User: An arginine in a loop stands out in the mostly helical site on my target, a GatB/YqeY domain-containing protein from Hyphomicrobiales.

The target is: MSLIAQIKTDLLESRKARTDAVRTALLTTLSAEIATVGKTKENRDTTEEEASAVVRKFVKNAGQTLSDLEKAGRDTGAIQHELAILKAYLPAAPTIEELEAAIAEIVAGSDATGGKPGALRGLVMKNLKDRFGDRFDGAAAAPVVGRVLGA

The starting nanobody is: QVQLVESGGGSVQAGGSLRLSCAASGNISSIKEMGWFRQGPGKEREGVASIFIIADVTYYTDSVKGRFTISQDNAKNTIYLQMNSLKPEDTAMYFCAGATGGGFSLLSLSGFTYWGRGTQVTVSS

This is the structural model for those sequences.
């Protein structure tokens, strides 16, 4: 089932069940924003890739809210629930082991002796993005890259 | 481009009521959530209440829960804050704000991109 179709189905089920108002409200807004992308851009249907990008935007925004709430010492239960709902639509993020293995392969295949330090980090991040596609999370990968390359 | 214009501020005695309005204009279809923030003398700006426009879901900071009500009139592109049982600690500059990001901000400042100039609310004892 496509991402767009799955979100639409989940929204209808959530409205019928009426057991999770946060979920229903979130999926209502997510579905509406996805539909708007193709219509606003070129007056066409939204693509699956575009829908995935909207979901990743929602995840990014929720992550920033989580960080802000933690800094303020506020309860994070509601935002964590939102994150869990959203992340279920994305491929599972690479594990730390998968990231470390991929970084080691990228470094082994590169001319690390000829590159500037920042260039190697940028090369690794670009290759990780290319390799993992929709699973790639730059914010999650960056600390792992820094640790592996700095160690 | 979005413009947010607050109105309805003023002075009132403790226990009184005020109703703030925030009219939105411009590319308002980009706004997913609107809210009210306030900043008292010498204090950081804090969230008061927000409303998620499409789903009509509201959120309140604990100190105003039960006393303040946020609402919207989509025909007028306006949100309201009905403030009842006002206390001197509610004295602040009140700002209307709009968020273009997805998901619920839960009154996080970083989620809000557009801001009004604010309207002063003063509650005397």
């Amino acid at each position: 089932m496509s991402l767009i179709a799955q979100i639409k189905t989940d929204l209808l089920e959530s409205r019928k069940a009426r057991t999770d108002a946060v979920r229903t409200a979130l999926l209502t807004t997510l579905s509406a924003e996805i539909a708007t992308v193709g219509k606003t851009k070129e007056n066409r249907d939204t693509t699956e890739e575009e829908a995935s990008a909207v979901v990743r935007k929602f995840v990014k925004n929720a992550g920033q809210t989580l960080s802000d709430l933690e800094k303020a010492g506020r309860d994070t239960g509601a935002i964590q629930h939102e994150l869990a709902i959203l992340k279920a639509y994305l491929p599972a993020a690479p594990t730390i082991e998968e990231l470390e293995a991929a970084i080691a392969e990228i470094v082994a295949g590169s001319d690390a002796t000829g590159g500037k330090p920042g260039a190697l980090r940028g090369l690794v991040m670009k290759n990780l993005k290319d390799r993992f596609g929709d699973r790639f999370d730059g914010a999650a990968a960056a600390p792992v890259v820094g640790r592996v390359l700095g160690a | 481009q979005v413009q947010l214009v607050e109105s309805g501020g003023g002075s009132v005695q403790a226990g009184g009521s005020l109703r703030l309005s925030c009219a939105a204009s411009g590319n308002i279809s980009s706004i997913k959530e609107m809210g009210w923030f306030r900043q008292g003398p010498g204090k950081e700006r804090e969230g008061v209440a927000s409303i998620f426009i499409i789903a009509d879901v509201t959120y309140y900071t604990d100190s105003v829960k039960g006393r303040f009500t946020i609402s919207q009139d989509n025909a007028k592109n306006t949100i309201y804050l009905q403030m009842n049982s006002l206390k001197p600690e509610d004295t602040a500059m009140y700002f209307c704000a709009g968020a273009t990001g997805g998901g619920f901000s839960l009154l996080s400042l970083s989620g809000f991109t557009y801001w009004g100039r604010g309207t002063q609310v003063t509650v005397s004892s």

How do they meet?

Model: Every structure and binding verdict here comes from computation, not measurement. Numbering is sequential along each chain, with no antibody scheme.

In the binder's CDR2, F52 rests on target T29, V57 rests on target A25, and Y59 hydrogen-bonds to target R74, your arginine. In CDR3, F104 lies against target A25 and L106 against target T65 and I79, while S108 and S110 hydrogen-bond to target D68.

User: What affinity change is expected for G102P with G111Q?

Model: A predicted increase, making this mutant the incumbent. In CDR3, G102 only grazes target K57, F58 and N61; proline settles against them, with a backbone hydrogen bond to N61. Position 111, previously without steady contact, hydrogen-bonds to target T65 and the N61 backbone. Elsewhere, binder K32 gains a salt bridge to target E33, and binder A55 meets target T29. Proline may stiffen the loop, but neither mutation is isolated.

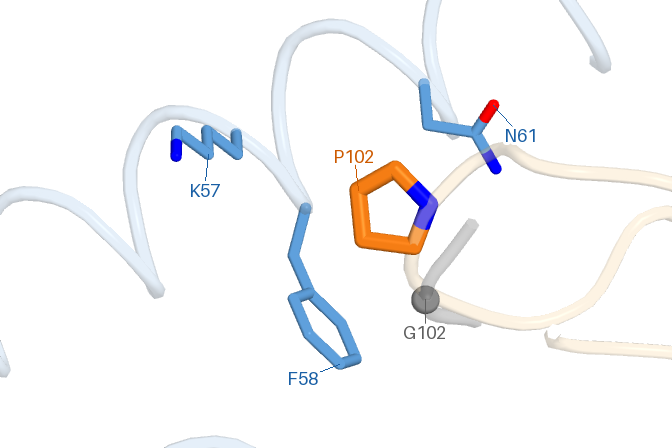
G102P beside target K57, F58 and N61, with the old side chain gray, the new orange and the target's residues blue. Throughout, dashed lines are the polar contacts of just the one model drawn; the text goes by what most predictions agree on, which may be fewer bonds.

User: Do K32Y and V57D make the association less stable?

Model: Yes, far less stable in the prediction. Tyrosine in CDR1 cannot keep the salt bridge to target E33, and aspartate puts a charge where valine touches target A25 and T28. Either could be costly.

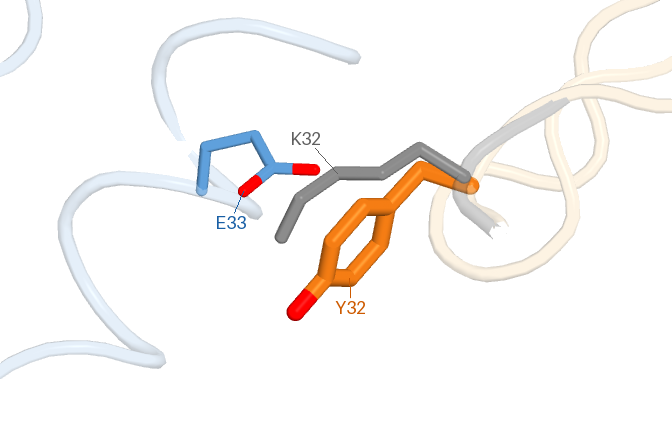
K32Y near target E33, overlaid on the incumbent's pose.

User: Hypothetically, would F104Y with Q111D make binding worse or better?

Model: Much worse, as modelled. F104 lies on target A25 and T29, where a hydroxyl may be unwelcome, and aspartate lacks the reach and donor group that glutamine offers target N61 and T65. No reliable pose emerges, so these are inferences.

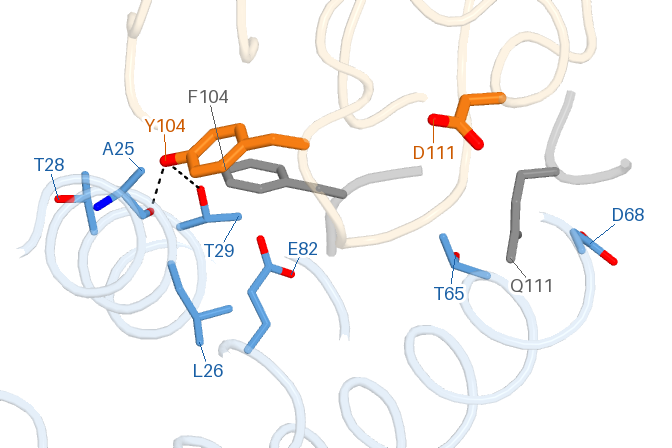
F104Y and Q111D with target A25, T29, T65 and D68.

User: Do V57S, G103V and Q111Y improve binding?

Model: No, predicted binding is far worse. Serine offers target A25 and T28 less nonpolar surface, valine adds bulk where glycine skims target F58 and N61, and tyrosine replaces the amide bonded to target N61 and T65. Their effects cannot be separated.

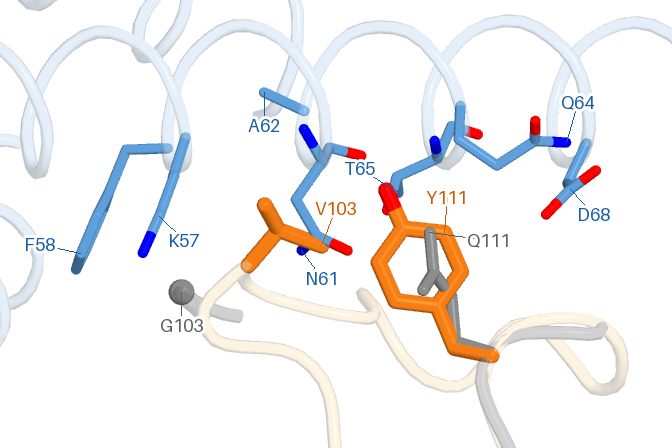
Q111Y and G103V near target F58, N61 and T65, overlaid on the incumbent's pose.

User: Do I54A and S108Y make this a weaker binder?

Model: Yes, much weaker by prediction. I54, in CDR2, only brushes target A32, E33 and T36, whereas S108 fits against target D68 and hydrogen-bonds to it. A ring may be too large there, though trimming I54 could also matter.

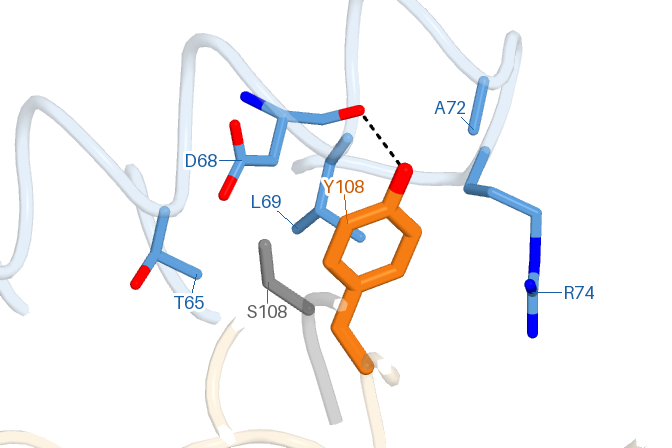
S108Y beside target T65, D68 and R74.

User: How should affinity change with L106I, L107M and S110D?

Model: A large decrease is predicted. L106 nestles against target T65 and I79, with a backbone hydrogen bond to target R74, which L107 scarcely reaches. Reshaping these leucines may disturb CDR3, and aspartate at 110 may repel target D68, the serine's hydrogen-bond partner.

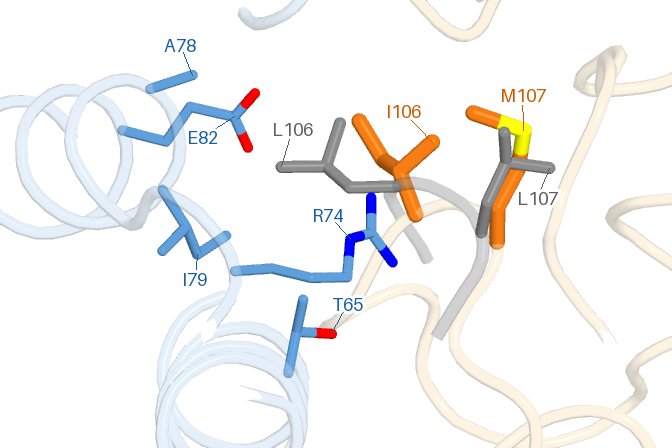
L106I and L107M near target T65, R74 and I79, overlaid on the incumbent's pose.

User: Is the complex less stable with G103S and S108D?

Model: Yes, computed stability falls sharply. S108D likewise turns a hydrogen-bond donor to target D68 into a like charge. G103S might also restrict the backbone passing target F58 and N61.

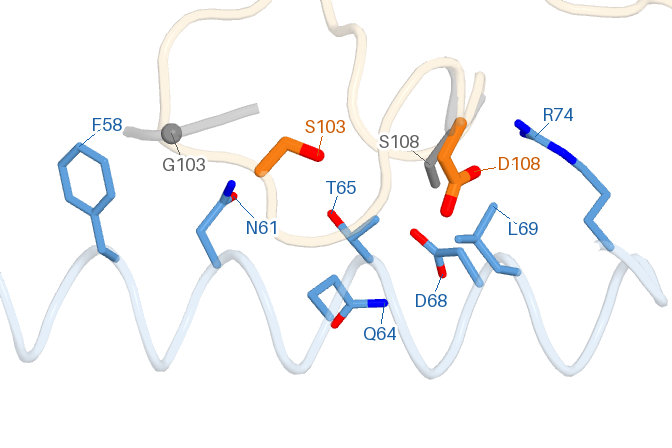
G103S and S108D near target F58, N61 and D68, overlaid on the incumbent's pose.

User: Would F104L with L107D bind worse or better?

Model: Far worse, the prediction says. Leucine removes the flat ring lying against target A25 and T29. Aspartate might seem suited to target R74, which L107 lightly touches, but no dependable pose supports that pairing.

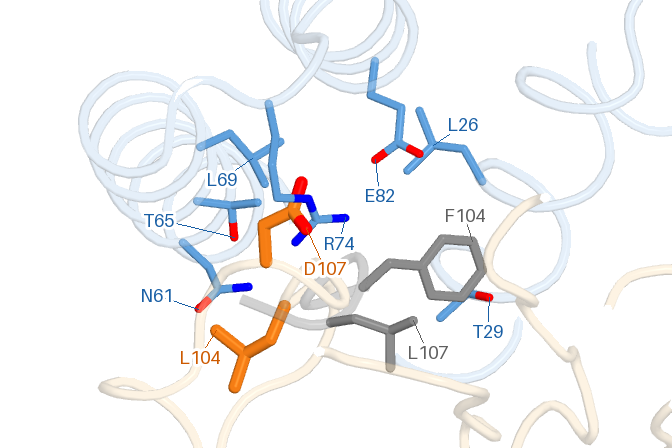
F104L and L107D near target L26, T29 and R74, overlaid on the incumbent's pose.

User: Does L106G with Q111G improve binding?

Model: No, modelled binding becomes much worse. The glycines strip away the leucine covering target T65 and I79 and the glutamine bonded to target N61 and T65. They probably loosen CDR3 too.

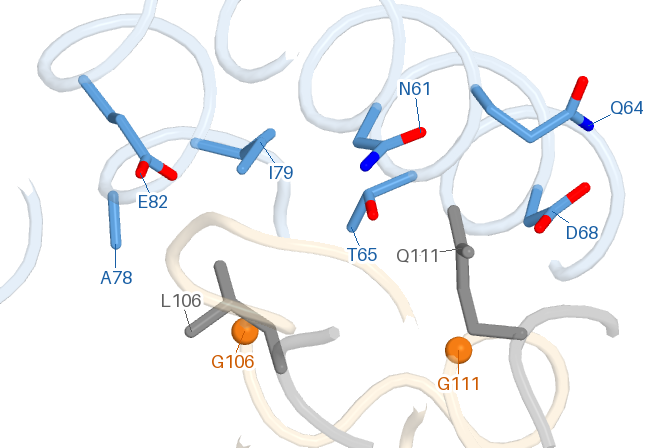
L106G and Q111G with target N61, T65 and I79.

User: Is the F52Y, S108K mutant a weaker binder?

Model: Yes, it is predicted to be far weaker. F52Y adds a hydroxyl to the ring on target T29. Lysine complements target D68 in charge, but may be too long to replace serine's close hydrogen bond.

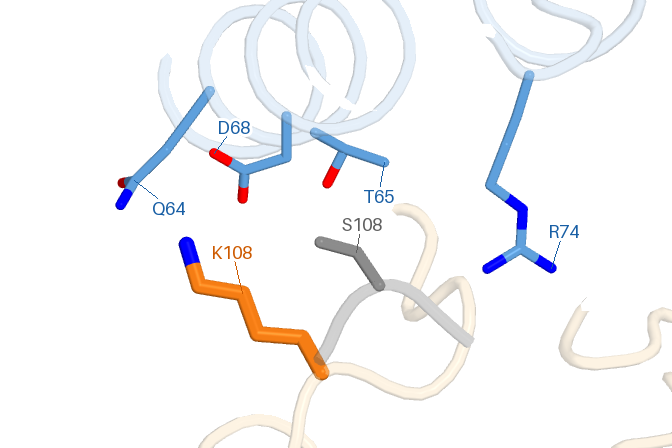
S108K beside target T65, D68 and R74.

User: What is the expected affinity change for V57S with F104W?

Model: A steep predicted decrease. Both original residues lean on target A25, with V57 also meeting target T28 and F104 target T29. Shrinking one and enlarging the other plausibly spoils the fit along this helix.

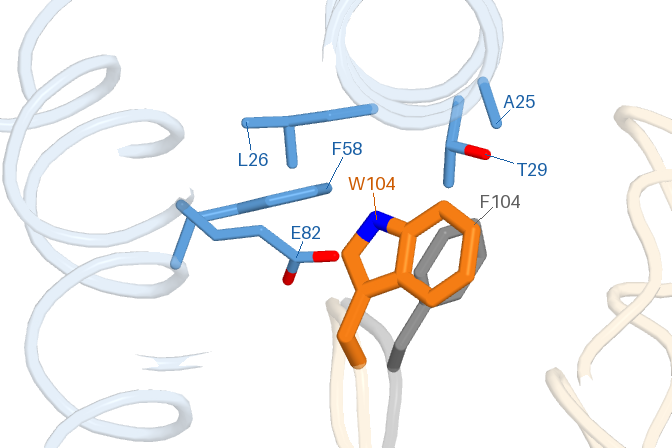
F104W among target A25, L26, T29 and F58.

User: Do G101R, F104L and L107N destabilize the association?

Model: Yes, severely, as computed. In CDR3, G101 has only a glancing contact with target N61, as L107 does with target R74. Losing the ring on target A25 and T29 is again a suspect, but arginine could also crowd the loop.

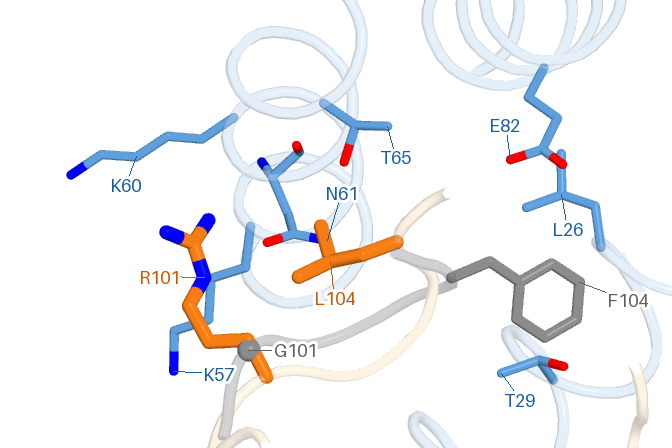
F104L and G101R near target T29, K57 and N61, overlaid on the incumbent's pose.

User: Would K32R, F52S and G101S leave binding worse or better?

Model: Better, by prediction, and this mutant becomes the incumbent. R32 keeps the salt bridge to target E33, S52 retains just a trace of the contact with target T29, and S101 skims target K57 as well as N61. Binder P102 now also presses on target E33, while binder F104 leaves target T29. These contacts do not clearly explain the gain.

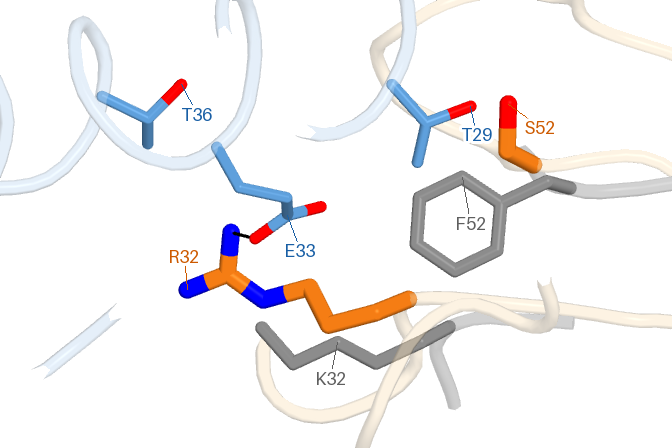
K32R and F52S with target T29, E33 and T36.

User: Do T100K and S110N improve binding?

Model: Yes, predicted binding improves greatly, and both carry forward into the new incumbent. N110 keeps serine's hydrogen bond to target D68 and also lies snugly against it. T100, in CDR3, grazes target K57, whereas lysine finds no steady partner. The longer neutral donor at 110 may help, though K100 could act indirectly. Binder Q111 loses its hydrogen bonds to target N61 and T65, so they appear dispensable here.

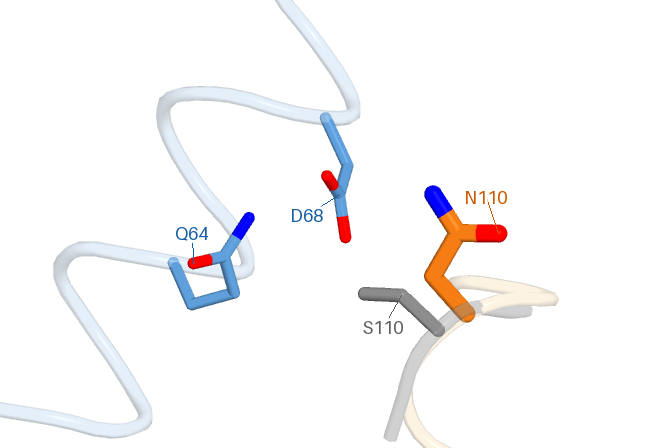
S110N beside target Q64 and D68.

User: Do I54R and A55G weaken the binder?

Model: Yes, it is expected to be much weaker. In the incumbent's CDR2, I54 sits against target A32 and T36, and A55 against target T28 and T29. A long charged side chain and a missing methyl probably undo this close nonpolar fit.

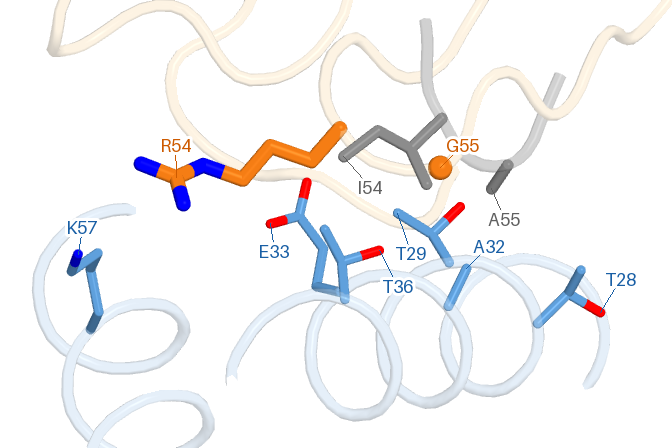
I54R and A55G with target T28, T29, A32 and T36.

User: What happens to affinity with R32Y and A55V?

Model: Predicted affinity drops heavily. Tyrosine again forfeits the salt bridge to target E33, and branched valine may not fit where alanine meets target T28 and T29.

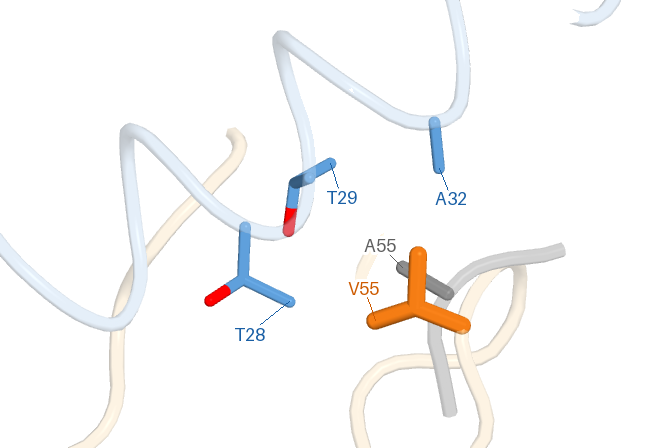
A55V beside target T28, T29 and A32.

User: Which design comes out best overall?

Model: The incumbent, carrying K32R, F52S, T100K, G101S, G102P, S110N and G111Q. Its interface is confidently modelled, and it is predicted to bind far better than the start.

Its sequence is: QVQLVESGGGSVQAGGSLRLSCAASGNISSIREMGWFRQGPGKEREGVASISIIADVTYYTDSVKGRFTISQDNAKNTIYLQMNSLKPEDTAMYFCAGAKSPGFSLLSLNQFTYWGRGTQVTVSS

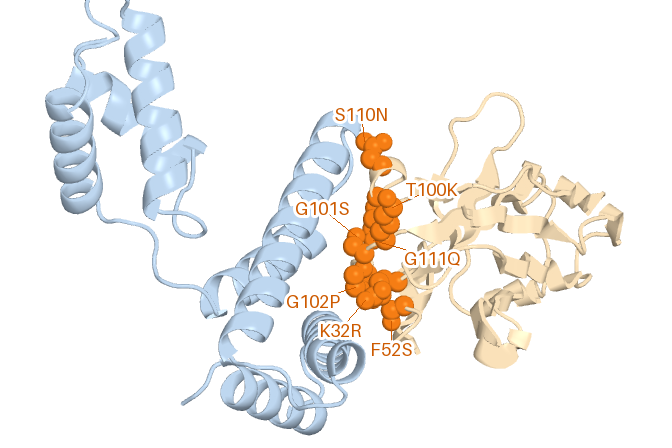
The final complex, with the target pale blue, the binder pale orange and side chains that differ from the start as orange spheres.

User: What does this target want from a binder?

Model: The predictions favor a hydrophobic CDR3 core. Binder P102 covers target T29, E33 and F58; F104 now nestles among target L26, F58, N61, A62, I79 and E82; and L106 meets target L69, A78 and I79.

Around that core, they favor small neutral hydrogen-bonding residues: binder S105 for target E82, and S108 and N110 for target D68. Binder L107 adds a backbone hydrogen bond to target R74. Along the target helix from A25 to T36, they favor a positive charge at binder position 32, facing target E33, and nonpolar surface from binder I54, A55, V57 and Y59.

Since mutations always come in groups, individual preferences remain inferences. With that caution, the predictions favor avoiding replacements of binder F104 or L106, acids facing target D68, bulk at binder 103 or 108, polar residues at binder 57, and loss of the positive charge at binder 32.